User: The target is a bacterial GIY-YIG domain-containing protein, and the binder is a 75-residue minibinder.

Target sequence: MTRDAYVYLMADTHNTVLYIGVTNDLLRRVAEHKLGLQRGFTQRYRCTKLVYFEAGDSITAAIEREKQWKTWRRSWKDDLVASINPTWQDLAPGIGLTTAVLASAGRSRRSPG

Starting design: EFISSEKDKRWFLKTAEVYEKYVEKIAATGKDKELVEEFYKFKDKLYSALKSGGSITKKEQREFNRLANQLLASQ

Computed backbone of the complex, before any changes:
């Protein structure tokens, strides 16, 4: 069974801080970042803007790509983002994470037991 | 510079497939028709090159991804 796996970059509003993540459900994971459900680094630095992602056919491949990005200079990651998203815009609406979908994701997290 | 390893080709193709799925949803809205058309023209060119046993350059890979991200960002 192949599932899409994603390696992605989140940025704060000013593109000062980058967070590297891996997931098999990009929409849900980005929603969690935006809702502040990922306590710690991304919540503290408010990395809520999805600025880049790639996909592979296995989570293992995505983890390998993540490890590669973690060894890169910041300027190399900046170049990667800029090469395809030169205005550093939030890609979340384009993958279907609208305001309405984000509101629904918040309610679904509160699912009754 | 060409994308030469089979691992890198597979990674690129999977990323391209995922971006195309999102672009397809955008295309269904009827918005950004010119940019959507440009994206599909470029995709068809790259796909044909790869199917004929050829390679694509890293610059071509970046341009394909840029067109997709331009569409995603415009939403």
């Amino acid at each position: 069974m192949t599932r899409d796996a994603y390696v992605y970059l989140m940025a704060d509003t000013h593109n000062t801080v980058l967070y590297i993540g891996v997931t098999n459900d990009l929409l849900r994971r980005v929603a969690e970042h935006k809702l502040g459900l990922q306590r710690g680094f991304t919540q503290r630095y408010r990395c809520t803007k999805l600025v880049y992602f790639e996909a592979g056919d296995s989570i293992t491949a995505a983890i390998e790509r993540e490890k590669q990005w973690k060894t890169w200079r910041r300027s190399w990651k900046d170049d990667l983002v800029a090469s395809i998203n030169p205005t550093w815009q939030d890609l979340a609406p384009g993958i279907g994470l609208t305001t309405a979908v984000l509101a629904s994701a918040g309610r679904s997290r509160r699912s009754p037991g | 510079e060409f994308i030469s390893s089979e691992k890198d080709k597979r990674w690129f193709l999977k990323t391209a497939e995922v971006y195309e799925k999102y672009v397809e949803k955008i295309a269904a809205t009827g918005k950004d028709k010119e940019l959507v058309e440009e994206f599909y023209k470029f995709k068809d060119k790259l796909y044909s090159a790869l199917k004929s046993g050829g390679s694509i350059t890293k610059k071509e890979q970046r341009e394909f991804n840029r067109l997709a991200n331009q569409l995603l960002a415009s939403q």

How does this design sit on the target?

Expert: Binder helix 1 lies against the target strand from Phe53 to Gly56, using Trp11, Lys14, Thr15, Val18, Tyr19 and Tyr22. Its lysines and Arg10 form salt bridges with target Asp4, Asp57 and Glu64. Helix 3 and the tail cover a largely nonpolar patch that includes target Phe53, Ile84, Leu91 and Gly94. These structures, and every shift in binding that follows, come from computation and not from measurement. Each replacement is made in the best binder so far, called the template.

User: What does Tyr19→Phe do?

Expert: Predicted affinity is lower. Binder Tyr19, in helix 1, rests against target Phe53 and hydrogen-bonds to its backbone. Phenylalanine lacks the hydroxyl for that bond, a plausible cause, although this design has no reliable bound model to confirm it.

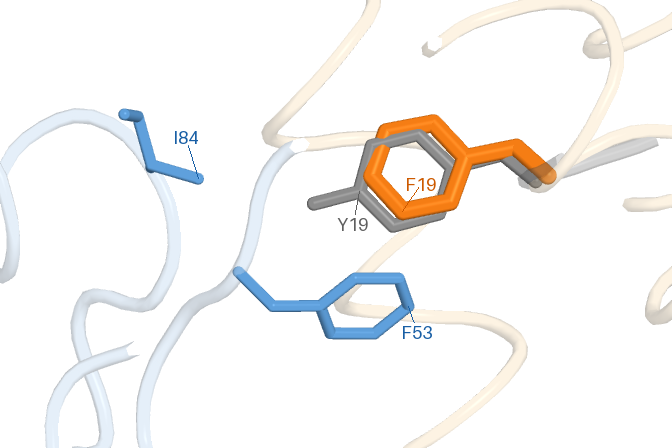
Tyr19→Phe, with the old side chain in gray, the new one in orange, and target Phe53 and Ile84 in blue. In every panel, a dashed line is a polar contact in that particular model; the text goes by what most predictions agree on, which may be fewer bonds.

User: And Arg66→Val, in helix 3?

Expert: It is disfavored by the calculation. The arginine lies against target Ile84. The valine's placement is uncertain, but a short, β-branched side chain may reach less well, and it is less suited to a helix.

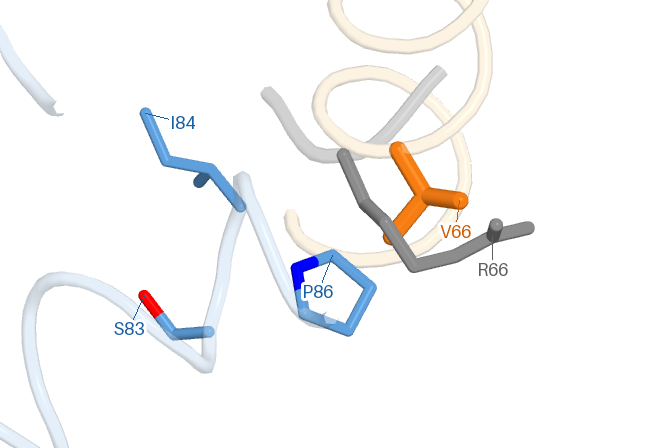
Arg66→Val beside target Ser83, Ile84 and Pro86.

User: What about Leu72→Arg?

Expert: This design is expected to be a far weaker binder. In helix 3, the leucine nestles against target Phe53, Leu91 and Gly94. No dependable arrangement emerges with arginine, probably because this greasy patch accommodates a charge poorly.

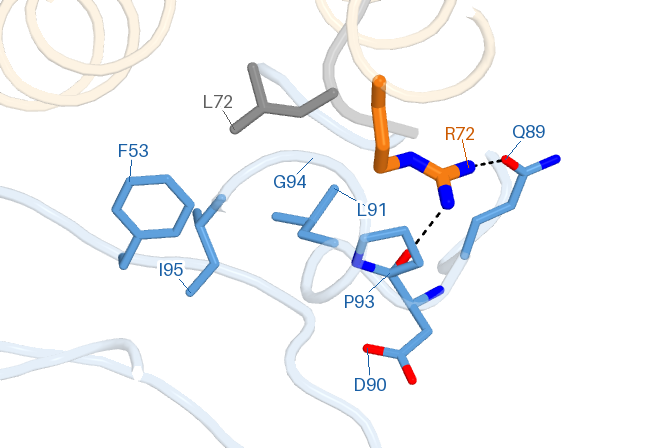
Leu72→Arg among target residues including Phe53, Leu91 and Gly94.

User: How does Leu72→Val/Gln75→Leu fare?

Expert: Predicted affinity is much lower. The template's Leu72 meets target Phe53 and Leu91, while its tail residue Gln75 touches target Pro93 and Gly94. The new contacts are unresolved. Valine may be too short to fill the leucine's place, but either replacement could be responsible.

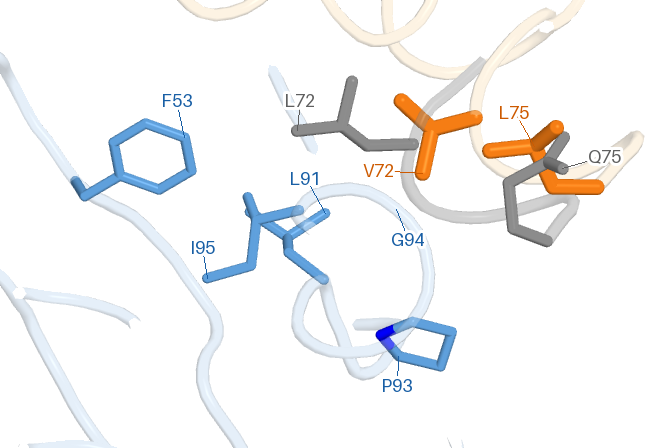
Leu72→Val/Gln75→Leu with target Phe53, Leu91, Pro93, Gly94 and Ile95.

User: What happens with Ile26→Ser, in helix 1?

Expert: It is expected to reduce affinity sharply. The isoleucine has no lasting contact with the target, and the serine design cannot be placed reliably, so contacts give no explanation. A small polar residue might undermine the binder's own hydrophobic packing.

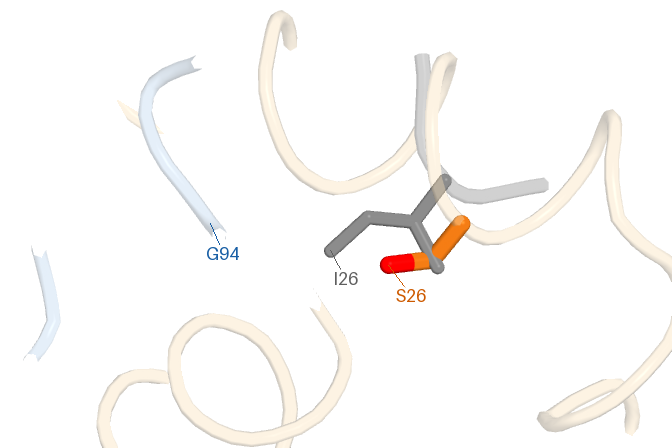
Ile26→Ser, overlaid on the template's pose, near target Gly94.

User: And Leu50→Ile, in helix 2?

Expert: Predicted affinity is much higher, and this design becomes the template. Neither side chain engages the target consistently, so direct contacts do not account for the gain. The different branching may adjust how helix 2 supports the binding helices.

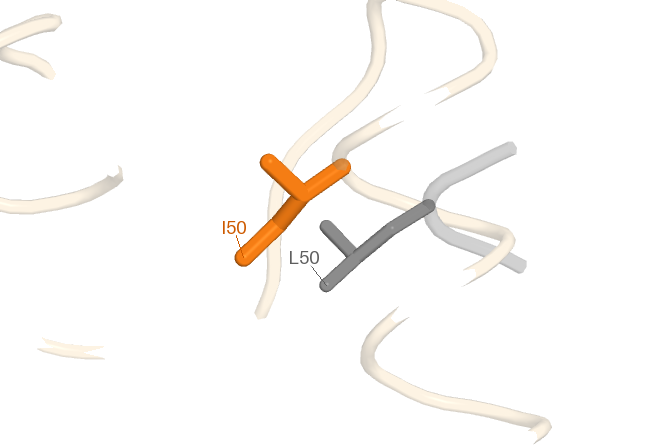
Leu50→Ile, with no target residue near enough to draw.

User: What does Lys7→Gln do?

Expert: It is strongly disfavored by the calculation. The lysine, early in helix 1, forms a salt bridge with target Glu64, whereas the neutral glutamine finds no stable partner on the target. Losing that charge pairing is the likely cost.

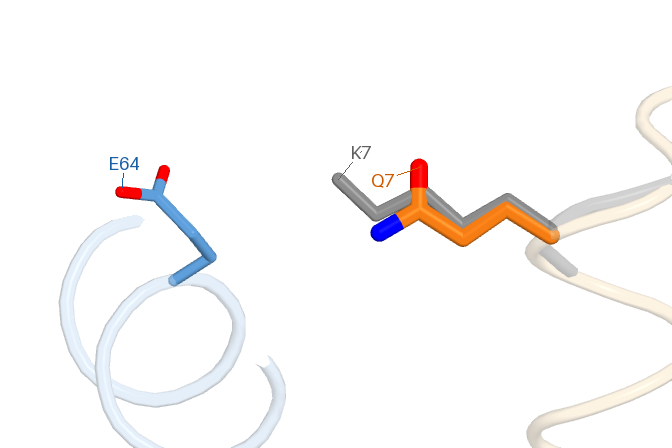
Lys7→Gln with target Glu64.

User: How about Glu20→Gly/Arg62→Asp?

Expert: A much weaker binder is expected. Binder position 20, in helix 1, stays clear of the target, and position 62, in helix 3, only grazes target Ser83 and Ile84 before and after. The contacts therefore say little. Glycine may destabilize the helix, or the charge reversal may be unfavorable, and the effects cannot be separated.

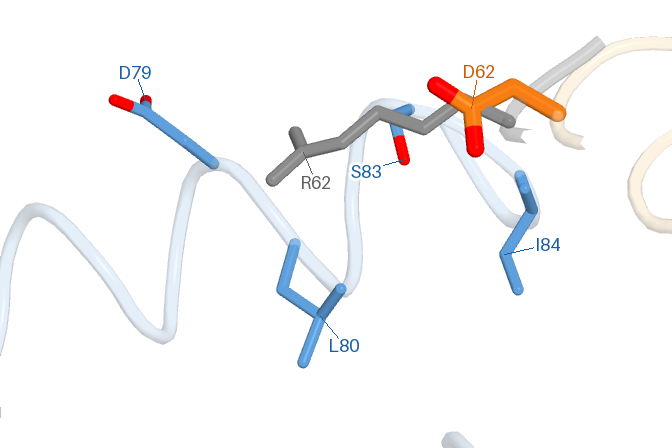
Arg62→Asp near target Asp79, Leu80, Ser83 and Ile84.

User: And Lys14→Asn/Tyr22→Gln?

Expert: Together they are expected to reduce affinity greatly. Binder Lys14 forms a salt bridge with target Asp4 and lies along target Ala55 to Asp57, while binder Tyr22 presses on target Phe53 and Ile95. The new complex is uncertain, but helix 1 gives up both a charge and an aromatic ring, and either could matter.

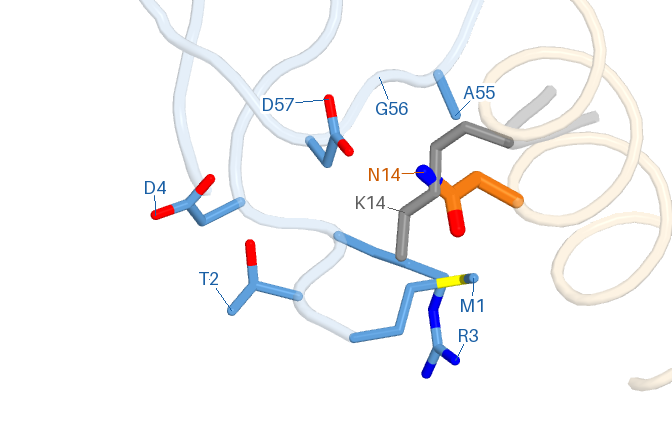
Lys14→Asn with target residues including Asp4, Ala55, Gly56 and Asp57.

User: What comes of Asn65→Trp, in helix 3?

Expert: Predicted affinity is lower. The asparagine touches target Ile84, and tryptophan reaches target Tyr52 as well. Binder Arg66 and Asn69 gain hydrogen bonds to the backbone of target Ser83 and Ile84, respectively, but Asn69 stops packing against that isoleucine. The bulky ring may disturb its neighbors' fit, though the contacts do not clearly explain the loss.

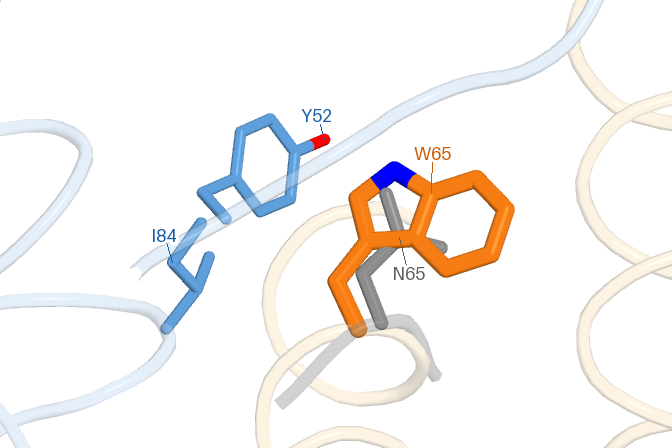
Asn65→Trp beside target Tyr52 and Ile84.

User: What about Thr15→Gln?

Expert: It is expected to enhance affinity, and it joins Ile50 in the template. The threonine, in helix 1, touches target Glu54 and hydrogen-bonds to the backbone of target Ala55. Glutamine keeps these and also bonds to the backbone of target Phe53. Its longer reach and its amide, both donor and acceptor, probably suit an exposed strand edge. Elsewhere, binder Arg66 gains a bond to the backbone of target Ser83, while binder Trp11 and Lys14 lose some packing.

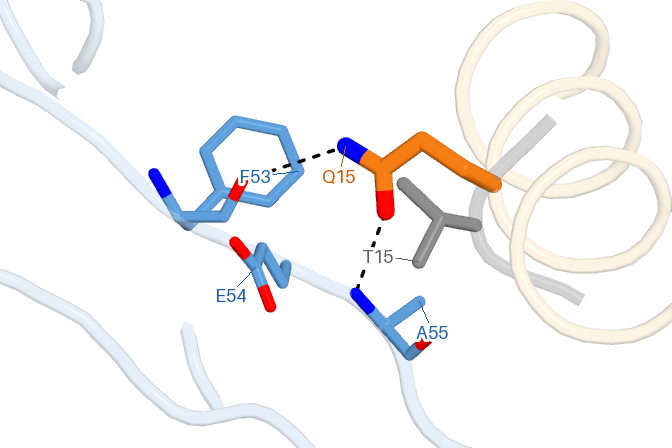
Thr15→Gln alongside target Phe53, Glu54 and Ala55.

User: How does Arg66→Glu compare?

Expert: Its predicted affinity is far lower. Glutamate still touches target Ile84 but lacks the arginine's hydrogen bond to the backbone of target Ser83. Binder Asn69 gains a bond to the backbone of target Ile84, and binder Trp11 leaves target Ala61. Since valine was also disfavored here, the site seems to prefer a long, positive hydrogen-bond donor, which would suit the carbonyls at the end of a target helix.

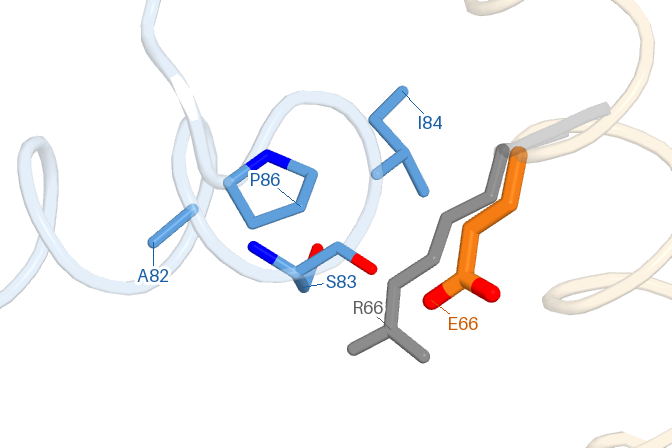
Arg66→Glu near target Ala82, Ser83, Ile84 and Pro86.

User: And Ser52→Ala?

Expert: Predicted affinity is essentially unchanged, so the template keeps serine. Neither residue at this helix 2 position makes a persistent target contact, and the hydroxyl appears dispensable.

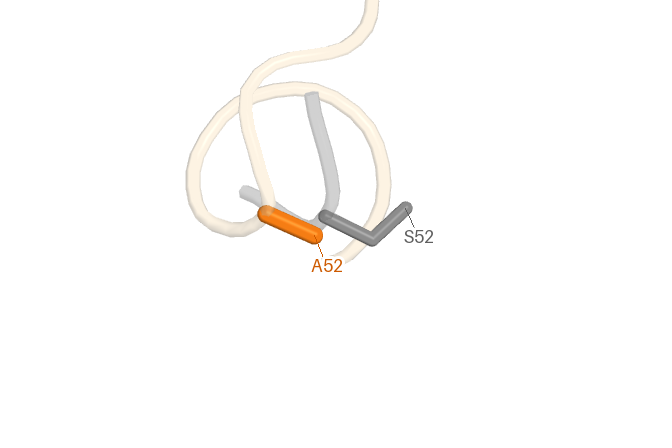
Ser52→Ala, with no target residue within drawing range.

User: What does Val18→Met do?

Expert: It is neither favored nor disfavored by the calculation, and valine stays. From helix 1, valine contacts target Tyr6 and Ala55. Methionine adds target Phe53, and binder Gln15 settles against target Ala55. However, binder Arg10 loses its salt bridge to target Asp57, and binder Trp11 loses its hydrogen bond to target Glu54 and its contact with target Gly56. The gains and losses may cancel.

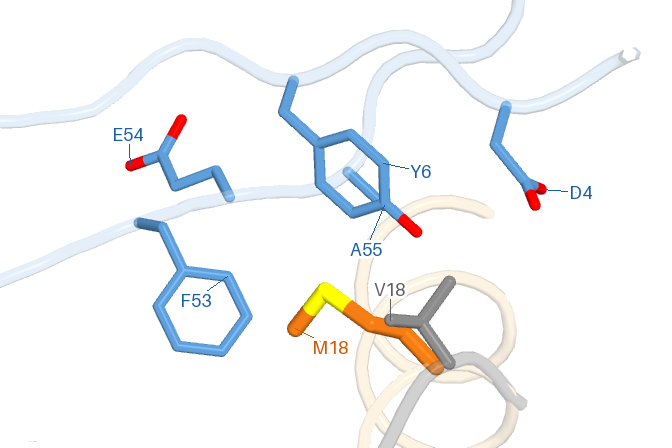
Val18→Met with target residues including Tyr6, Phe53 and Ala55.

User: How about Lys14→Trp?

Expert: This is expected to be a much weaker binder. The lysine pairs with target Asp4 and rests on target Ala55. No trustworthy complex is predicted with tryptophan, but a bulky neutral ring presumably serves this acidic spot less well than a flexible positive chain.

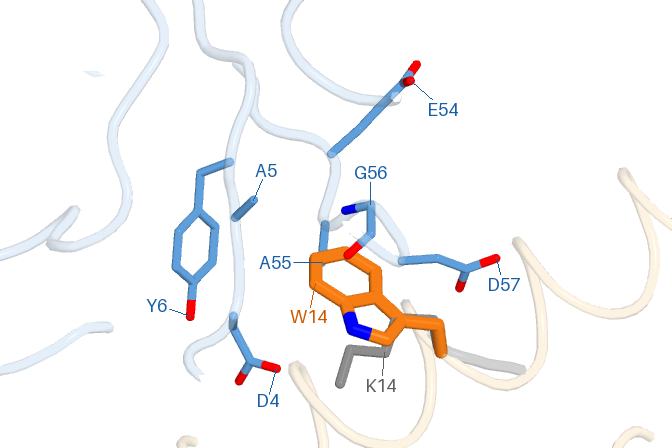
Lys14→Trp, overlaid on the template's pose, with target residues including Asp4, Ala55 and Asp57.

User: What happens with Arg62→Gln?

Expert: It is expected to reduce affinity. The arginine only brushes target Ser83 and Ile84, while glutamine hydrogen-bonds to that serine's backbone, so contacts do not explain the drop. Positive charge may help here, which would also fit the earlier design containing aspartate.

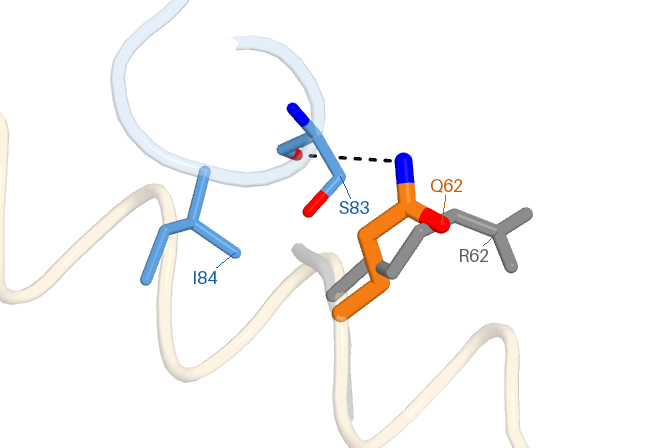
Arg62→Gln beside target Ser83 and Ile84.

User: And Tyr22→Trp?

Expert: The calculation disfavors it. In the template, the tyrosine sits against target Phe53 and Ile95 and hydrogen-bonds to target Tyr6. Tryptophan touches the same residues without that bond, suggesting that a larger ring does not make up for the hydroxyl.

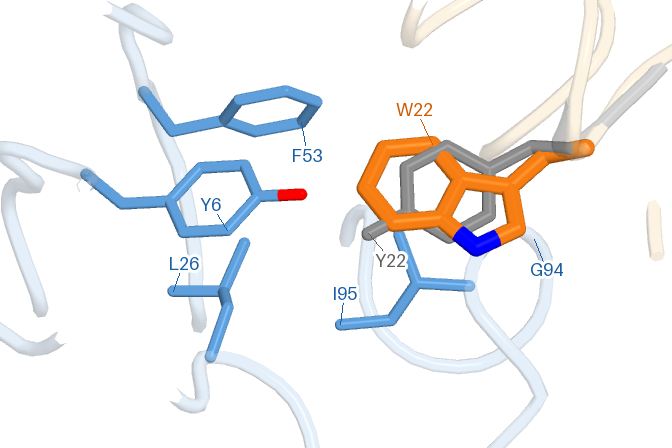
Tyr22→Trp among target residues including Tyr6, Phe53 and Ile95.

User: What about Trp11→Tyr/Asn69→Tyr?

Expert: The pair is favored by the calculation, and both enter the template. At binder position 11, tyrosine still touches target Glu54 but gives up the tryptophan's hydrogen bond to it and the contacts with target Gly56 and Ala61. In helix 3, binder Asn69 reaches only target Ile84 and Leu91. Tyrosine there adds target Tyr52, Phe53 and Asn85, and hydrogen-bonds to that phenylalanine's backbone.

Nearby, the salt bridge to target Asp57 passes from binder Arg10 to Lys14, and binder Gln15 loses its bond to target Phe53 while gaining packing against target Ala55. Better coverage of the nonpolar patch is a plausible reason for the gain, but neither replacement is assessed alone.

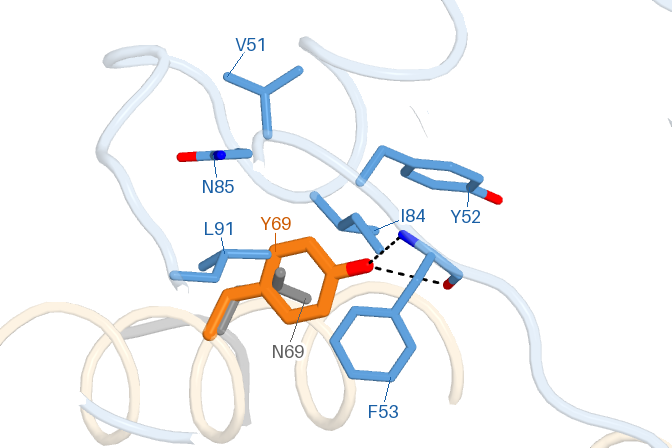
Asn69→Tyr with target Val51, Tyr52, Phe53, Ile84, Asn85 and Leu91.

User: How does Tyr22→Val fare?

Expert: Predicted affinity is far lower. The tyrosine bonds to target Tyr6 and covers target Phe53 and Ile95. How the valine design sits is unclear, but it lacks both hydroxyl and ring, which may explain why the drop is larger than with tryptophan.

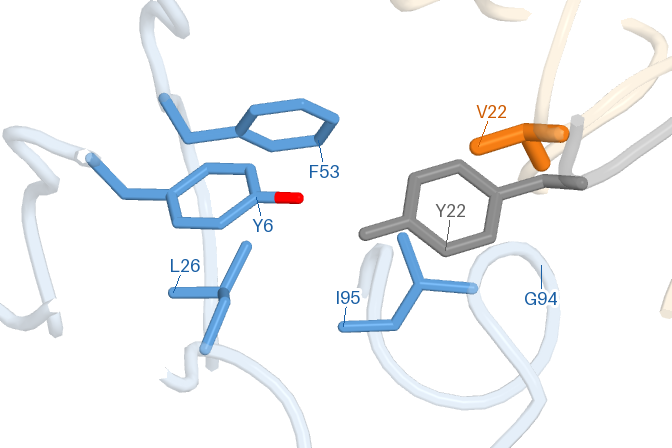
Tyr22→Val with target residues including Tyr6, Phe53 and Ile95.

User: Which design is best overall?

Expert: It is the one carrying Trp11→Tyr/Thr15→Gln/Leu50→Ile/Asn69→Tyr. It is expected to be a much stronger binder than the starting design, and its interface is modelled with confidence.

Final design: EFISSEKDKRYFLKQAEVYEKYVEKIAATGKDKELVEEFYKFKDKLYSAIKSGGSITKKEQREFNRLAYQLLASQ

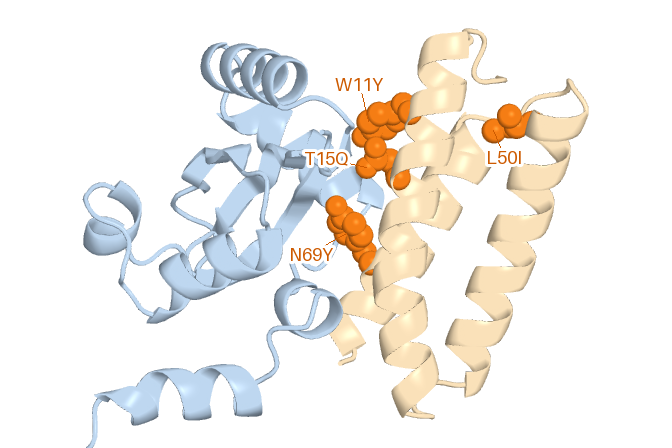
The whole final complex, with the target in pale blue, the binder in pale orange, and side chains that differ from the start as orange spheres.

User: What does this target want from a binder?

Expert: Along binder helix 1, the predictions favor hydrogen bonds to the target's strand, flanked by positive charge. That means glutamine at 15, tyrosine over phenylalanine at 19, and lysine at 14, facing target Asp4 and Asp57. Lysine is also preferred to glutamine at 7, although its salt bridge is not among the final design's contacts. Binder position 22 does best with tyrosine, which offers both ring and hydroxyl, while 18 accepts valine or methionine.

On helix 3, they favor leucine at 72 against target Phe53, arginine at 66 by target Ser83 and Ile84, arginine at 62, and tyrosine at 69, at least when paired with tyrosine at 11. Away from the interface, they favor isoleucine at binder positions 26 and 50, perhaps for supporting the fold.

The predictions argue against removing those positive charges, putting arginine at 72, shrinking 22 or adding tryptophan's bulk at 65. Extra contacts alone are a poor guide, since the replacements that add them at binder positions 18, 62 and 65 do not raise predicted affinity.